User: What is the target, and where does the nanobody sit on it?

Target sequence: MRASASLMIGDDATSPTGAELDLLILQLRGHLNLLISELDDRDDPRARAGLGEARRRLSAGPSSLGPLRHAECLARSVQALCTHAERLAVTR

Starting nanobody: QVQLVESGGGLVQPGGRLRLSCAASGFTSRKIVLQWYRQSPGTERELVAAISTSGDWIDYGDSVKGRFTISRDNAKTTVYLEMNSLKPEDTATYYCSALTLSSTYWGRGTQVTVSS

Folding the sequences together gives this model.
Amino acid sequence: MRASASLMIGDDATSPTGAELDLLILQLRGHLNLLISELDDRDDPRARAGLGEARRRLSAGPSSLGPLRHAECLARSVQALCTHAERLAVTR
Amino acid sequence: QVQLVESGGGLVQPGGRLRLSCAASGFTSRKIVLQWYRQSPGTERELVAAISTSGDWIDYGDSVKGRFTISRDNAKTTVYLEMNSLKPEDTATYYCSALTLSSTYWGRGTQVTVSS
Repeated sequence: MRASASLMIGDDATSPTGAELDLLILQLRGHLNLLISELDDRDDPRARAGLGEARRRLSAGPSSLGPLRHAECLARSVQALCTHAERLAVTR
Repeated sequence: QVQLVESGGGLVQPGGRLRLSCAASGFTSRKIVLQWYRQSPGTERELVAAISTSGDWIDYGDSVKGRFTISRDNAKTTVYLEMNSLKPEDTATYYCSALTLSSTYWGRGTQVTVSS
């Protein structure tokens, strides 16, 4: 999950285009859906704001910002929710 | 242990219909996004459709939206891809994939050929 997000933001960011960008957007949307579902089950108050933002970004689609900006926004939500999921992964 | 087995591929004429199946087993994670990817020779893999464990979240690639439908059975062990209005550009190997929080799993693929 973090690898897909890293392609869009940070020092390792790239500028994918066309089919590459379309594929990345769909991967990020899938990852974001998994993270939302996991964190919803945890009912963690520290993740609440990030979950609200992530849901809005999944609902909005790319049309208002263009596909590149949409991918960047999805990637930021994936990274933020990954951080919450990793914090909560005190598991066996 | 983890197994993804695709079936239902074949040769079909333009405008035709086809149904792909993927039998998913051996997963320990309760939250899985099941996906269909496709790839033609010389191209990058393309995500076709995705469905959440519960079936309440579904996503499609733009090139197939309105023509393809992803679904899963009540036991959530099999995922389907109904393909309608098939075009020559839909010709590809179709792969079932499972996305978990930790890993991505791949099936062996099934060939779909759309040709006169």

Advisor: The target is a DUF6415 family natural product biosynthesis protein from Streptomyces sp. NBC_01511. The site is mostly helical, running from Glu20 to Asp41, with contributions from Leu58 and the loop residue Met1. Every structure and outcome here is computed, and none is measured. Numbering is sequential along each chain, without an antibody scheme.

In the starting model, the binder's CDR1 places Lys31 beside target Asp41 and Val33 against target Leu34. In CDR2, Trp57 and Asp59 meet target Arg29. In CDR3, Leu99 and Leu101 supply nonpolar packing. Framework Tyr37 and Leu47 rest on target Leu23 and Leu26, respectively.

User: With that design as the incumbent, what does Lys31Tyr + Ile32Leu + Leu101Pro do?

Advisor: It is predicted to destabilize the complex greatly. Binder Lys31 originally forms a salt bridge with target Asp41 and a hydrogen bond with Ser37. Binder Ile32 grazes target Leu34, while Leu101 fits against target Met1, Leu34, Leu35 and Glu38. The variant has no reliable pose. Lost charge pairing and a proline-constrained loop are plausible causes, but this trial cannot separate them.

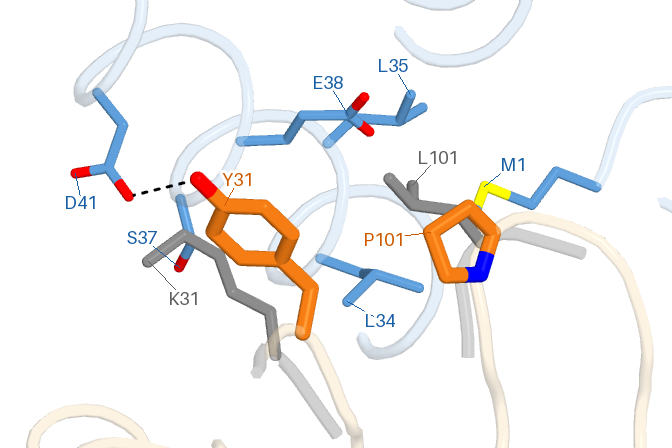
Lys31Tyr and Leu101Pro, with old side chains in gray, new ones in orange, and target residues including Leu34, Glu38 and Asp41 in blue. Each close-up shows one of several predicted models, with close polar atoms joined by dashes; only those that persist from model to model count as bonds in the text.

User: What about Val33Arg?

Advisor: The calculation disfavors it. Valine offers target Leu34 a small nonpolar surface. The long, charged arginine may fit poorly among these neighbors, though the variant cannot be placed confidently enough to tell.

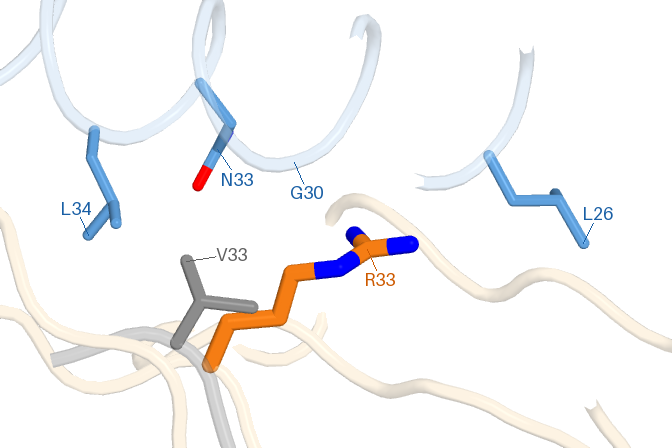
Val33Arg with target Leu26, Gly30, Asn33 and Leu34.

User: How does Asp59Val fare?

Advisor: It is predicted to impair binding. Aspartate forms a salt bridge with target Arg29, which valine cannot do. That loss is a likely cause, although the new contacts are uncertain.

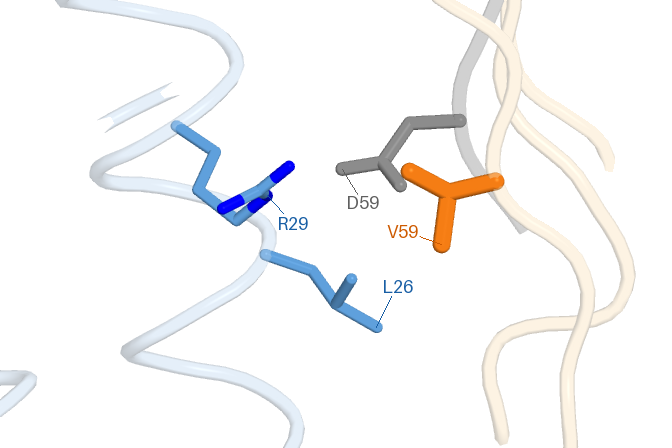
Asp59Val with target Leu26 and Arg29.

User: And Ser52Gly, in CDR2?

Advisor: Predicted binding is about the same, so the incumbent stays. Both serine and glycine only brush target Asn33. Elsewhere, binder Val33 and Asp59 gain packing against target Gly30 and Leu26, respectively, and the backbone of binder Thr53 hydrogen-bonds to target Asn33. Binder Lys31 loses its hydrogen bond to target Ser37. These shifts may offset one another.

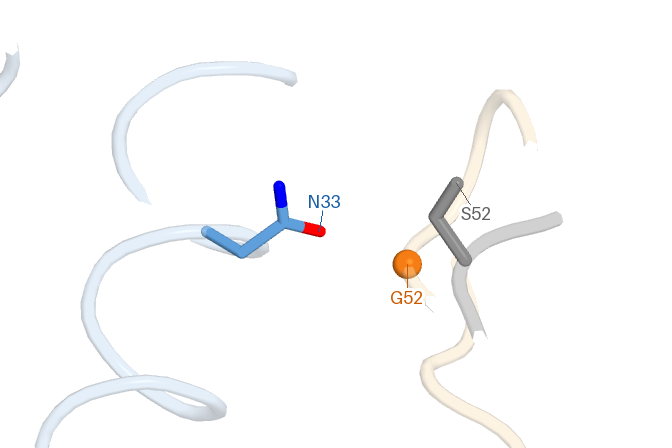
Ser52Gly with target Asn33.

User: What happens with Ile32Met?

Advisor: This substitution is predicted to diminish binding. The CDR1 isoleucine hardly reaches target Leu34, and the variant lacks a dependable pose, so the contacts do not explain the result.

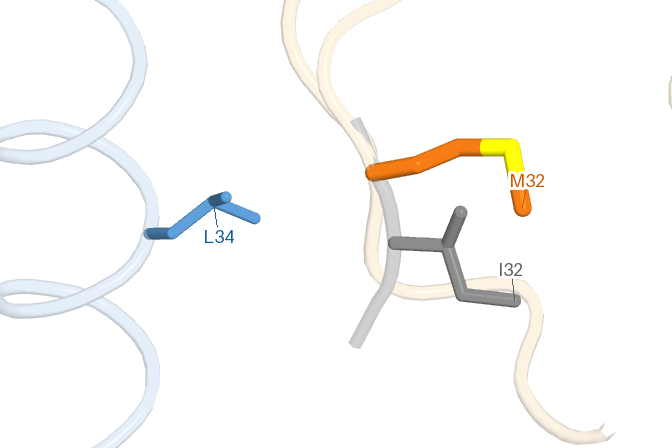
Ile32Met with target Leu34.

User: What does Lys31Pro do?

Advisor: It is strongly disfavored by the calculation. Lysine lies along target Ser37, Glu38 and Asp41, bringing positive charge to an acidic patch. Proline can supply neither its salt bridge nor its side-chain hydrogen bond, and may also distort CDR1. No trustworthy pose emerges to distinguish these effects.

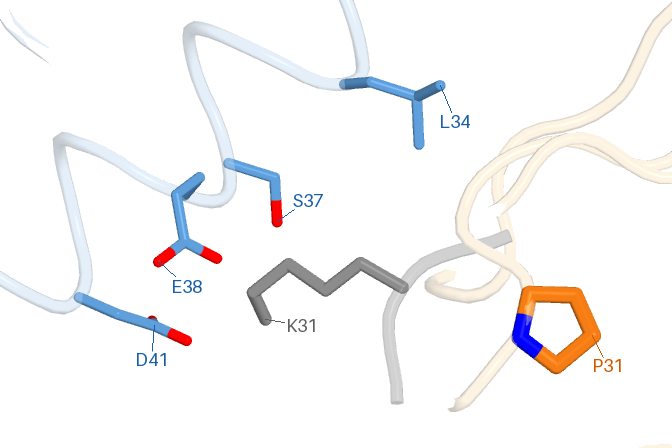
Lys31Pro overlaid on the incumbent's pose, with target Ser37, Glu38 and Asp41.

User: How about Asp59Tyr?

Advisor: Tyrosine is predicted to destabilize the complex. Its placement is uncertain, but like valine it removes the charge that pairs with target Arg29. Setbacks with two such different side chains suggest that the carboxylate matters.

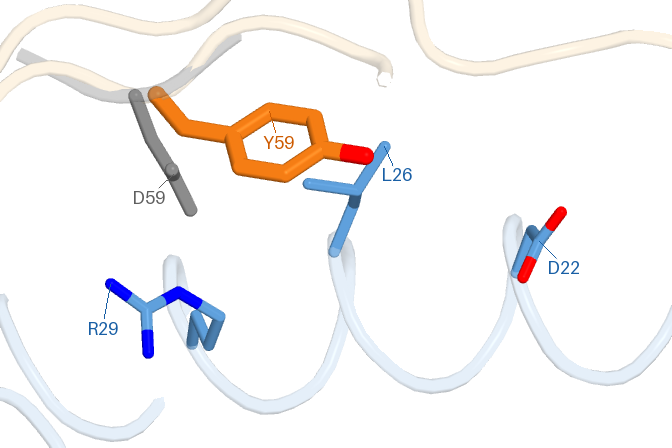
Asp59Tyr overlaid on the incumbent's pose, with target Asp22, Leu26 and Arg29.

User: And Trp57Asp?

Advisor: It is predicted to impair binding. Tryptophan spreads across target Arg29, Gly30 and Asn33. Aspartate could in principle pair with that arginine, but no convincing pose supports this. The broad ring surface seems more useful here than another negative charge.

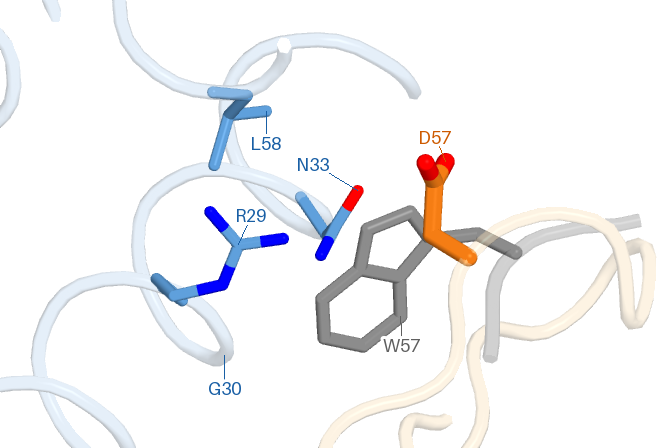
Trp57Asp with target Arg29, Gly30, Asn33 and Leu58.

User: What comes of Leu99Asn?

Advisor: It is predicted to diminish binding sharply. Leucine covers target Gly30 and His31, where glycine's lack of a side chain exposes the helix surface. The shorter, polar asparagine probably covers it poorly, though the variant's geometry is unresolved.

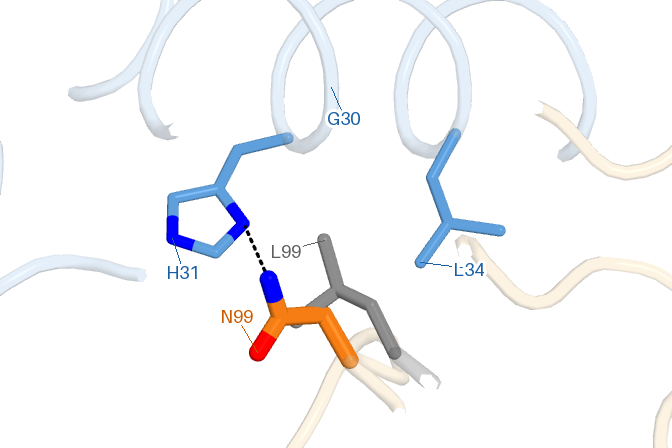
Leu99Asn with target Gly30, His31 and Leu34.

User: What about Lys31Tyr + Trp57Tyr + Leu99Ile?

Advisor: The calculation heavily disfavors this combination. It removes the charge facing target Asp41, shrinks the ring over target Arg29 and Asn33, and alters the branching beside target His31. The binder has no well-defined placement, and no single substitution can be blamed.

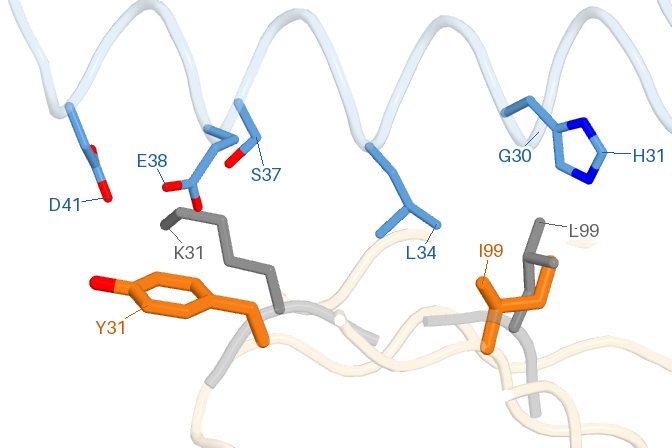
Lys31Tyr and Leu99Ile overlaid on the incumbent's pose, with target residues including His31, Ser37 and Asp41.

User: How does Lys31Arg compare?

Advisor: It leaves predicted binding essentially unchanged, and the incumbent keeps lysine. Arginine preserves the packing along target Ser37, Glu38 and Asp41 and the salt bridge to Asp41. It trades the Ser37 hydrogen bond for a salt bridge to Glu38. Either long, positive side chain appears to suit this patch.

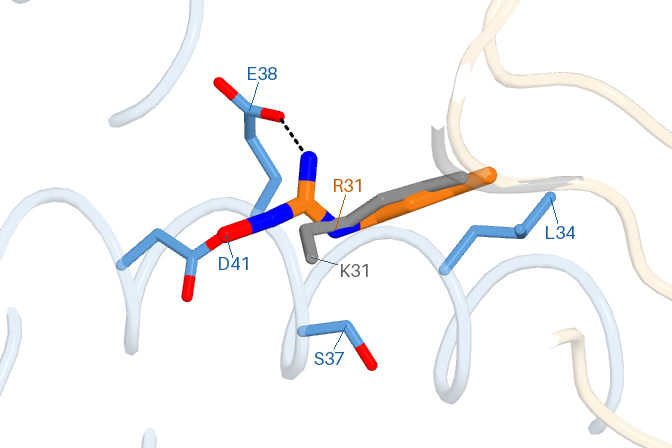
Lys31Arg with target Ser37, Glu38 and Asp41.

User: And Leu99Arg?

Advisor: It is predicted to improve binding, and this variant becomes the incumbent. Where leucine rests on target Gly30 and His31, arginine lies against His31 and Leu34 and hydrogen-bonds to His31 and the Gln27 backbone. Its long stem may preserve packing while its tip reaches polar partners, a combination asparagine would struggle to offer.

Elsewhere, binder Asp59 gains contact with target Leu26, binder Lys31 loses its hydrogen bond to target Ser37, and framework Asp62 approaches the similarly charged target Asp22.

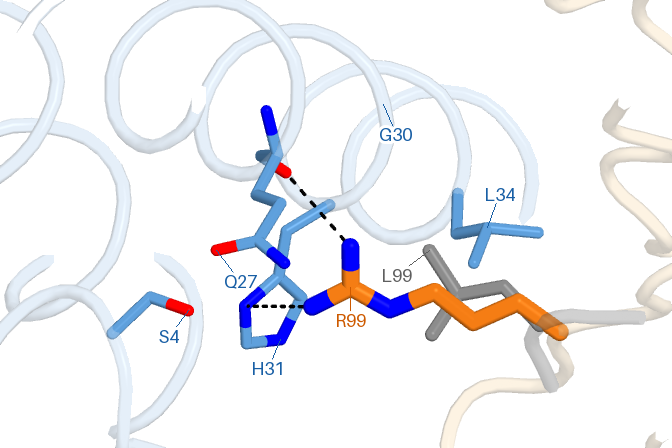
Leu99Arg with target Gln27, Gly30, His31 and Leu34.

User: From that incumbent, what does Val33Tyr + Trp57Phe + Arg99Leu do?

Advisor: It is predicted to destabilize the complex. Binder Tyr33 keeps valine's contact with target Leu34 and adds Gly30 and Asn33. Binder Phe57 retains target Arg29 and Asn33 but exchanges Gly30 for Leu58. Restoring Leu99 gives up the hydrogen bonds to target Gln27 and His31, although binder Lys31 regains its bond to target Ser37. The added packing may not repay those losses, but the substitutions are not separated here.

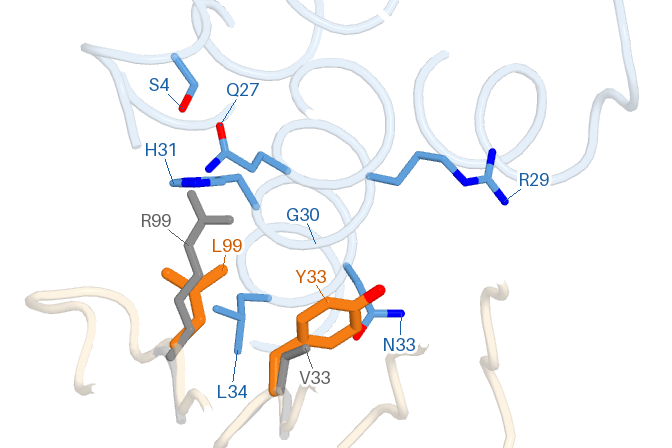
Arg99Leu and Val33Tyr with target residues including Gln27, Gly30, His31 and Leu34.

User: What about Val33Arg + Trp57Asn + Arg99Leu?

Advisor: This set is predicted to impair binding severely. It replaces the valine against target Leu34, removes the ring over target Arg29, and forfeits the arginine bonded to target Gln27 and His31. Without a credible pose, what the new side chains do is unknown.

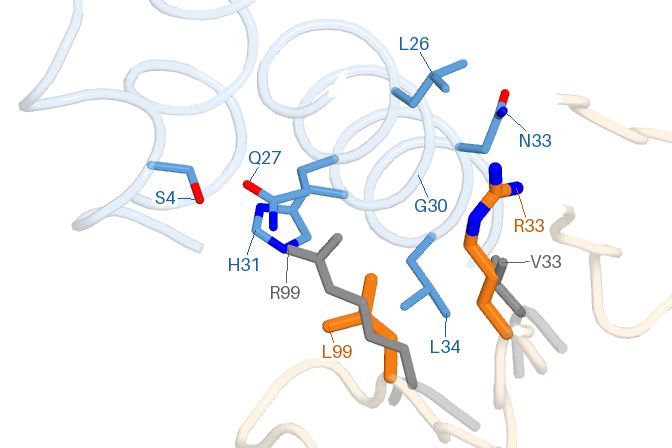
Arg99Leu and Val33Arg with target residues including Leu26, Gln27, His31 and Leu34.

User: How does Ser54Asp fare?

Advisor: The calculation strongly disfavors it. Neither residue at this CDR2 position makes a persistent contact with the target, so the contacts leave this large effect unexplained.

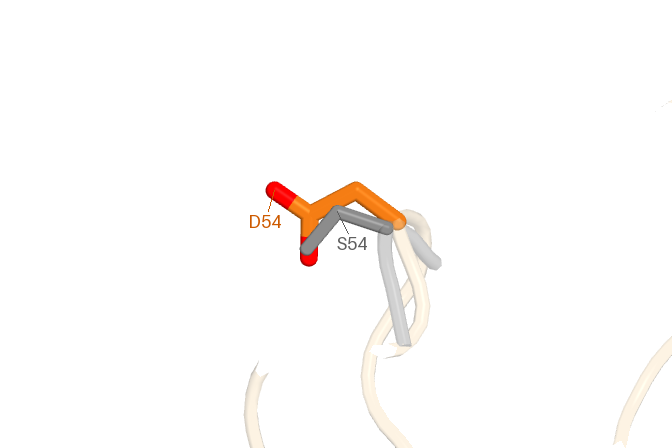
Ser54Asp, with no target residue near enough to draw.

User: And Val33Arg + Trp57Phe + Arg99Leu?

Advisor: It is predicted to boost binding and replaces the incumbent. Binder Arg33 exchanges valine's contact with target Leu34 for packing on Gly30 and a hydrogen bond to the Leu26 backbone. Binder Phe57 meets target Arg29, Asn33 and Leu58. Leu99 lacks arginine's hydrogen bonds but still covers target His31 and Leu34, and binder Lys31 recovers its bond to target Ser37.

Otherwise identical designs with tyrosine at binder position 33, or with asparagine or tryptophan at 57, are all disfavored. The tryptophan version is simply the earlier Val33Arg variant. Perhaps the smaller phenylalanine ring leaves room for arginine while preserving aromatic packing.

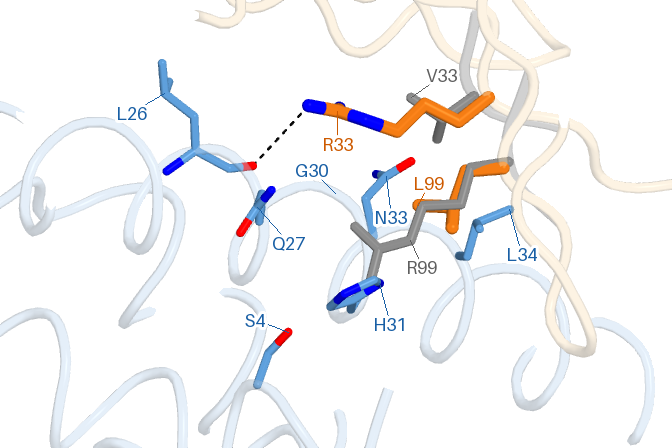
Arg99Leu and Val33Arg with target residues including Leu26, Gly30, His31 and Leu34.

User: What does Ser103Gly do in that background?

Advisor: Predicted binding hardly moves, so serine stays. This CDR3 position has no lasting target contact in either form. Binder Lys31 gains packing against target Leu34 while binder Asp59 loses packing against target Arg29, with no evident net benefit.

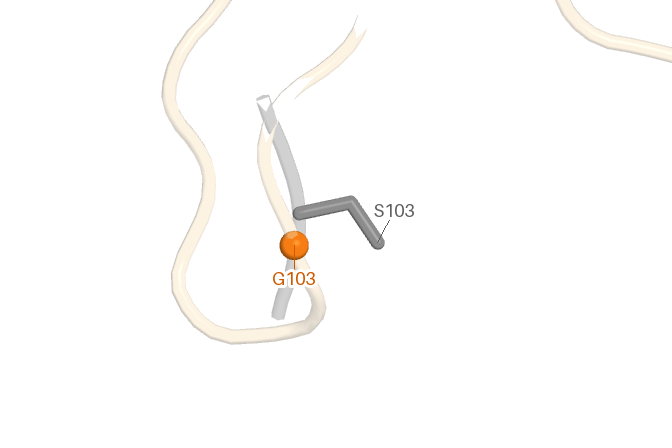
Ser103Gly, with no target residue near enough to draw.

User: Which design comes out best overall?

Advisor: The starting nanobody with Val33Arg + Trp57Phe, position 99 having returned to leucine. It is predicted to bind far better than the start, although confidence in its modelled interface is only moderate.

Final sequence: QVQLVESGGGLVQPGGRLRLSCAASGFTSRKIRLQWYRQSPGTERELVAAISTSGDFIDYGDSVKGRFTISRDNAKTTVYLEMNSLKPEDTATYYCSALTLSSTYWGRGTQVTVSS

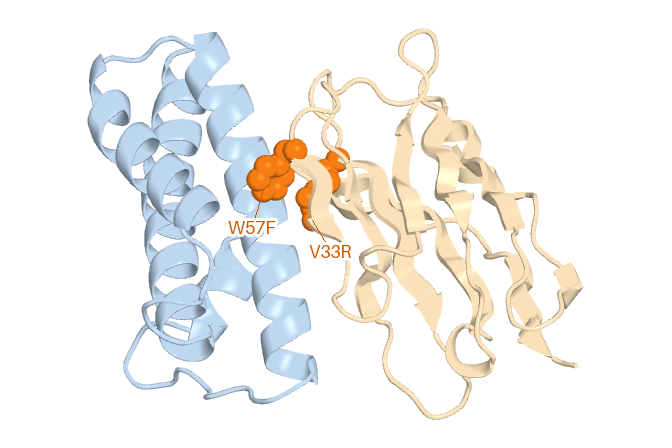
The whole final complex, with the target pale blue, the binder pale orange, and the Val33Arg and Trp57Phe side chains as orange spheres.

User: What does this target want from a binder?

Advisor: The predictions favor complementary charges flanking a closely packed helix face. Binder position 31 suits lysine or arginine, facing target Glu38 and Asp41, while position 59 suits aspartate, facing target Arg29. Between them, the calculation favors an aromatic ring at binder 57, particularly phenylalanine when Arg33 reaches for the target backbone. Phenylalanine is never tried alone, so the evidence supports the pair.

Binder 99 needs enough reach to cover target His31, as leucine or arginine does. Arginine is favored in the starting background but is untested alongside Arg33 and Phe57. Binder Leu47 and Leu101 cover nonpolar patches around target Leu26 and Leu34, though no trial isolates their contributions.

The predictions argue against proline at binder 31, methionine at 32, aspartate at 54, small polar residues at 57 or 99, and removing the charge at 59. Large residues at 33 call for care over their neighbor at 57. Framework Glu44 and Asp62 remain near target Glu20 and Asp22, respectively, and whether relieving those like-charge pairings would improve predicted binding is an open question.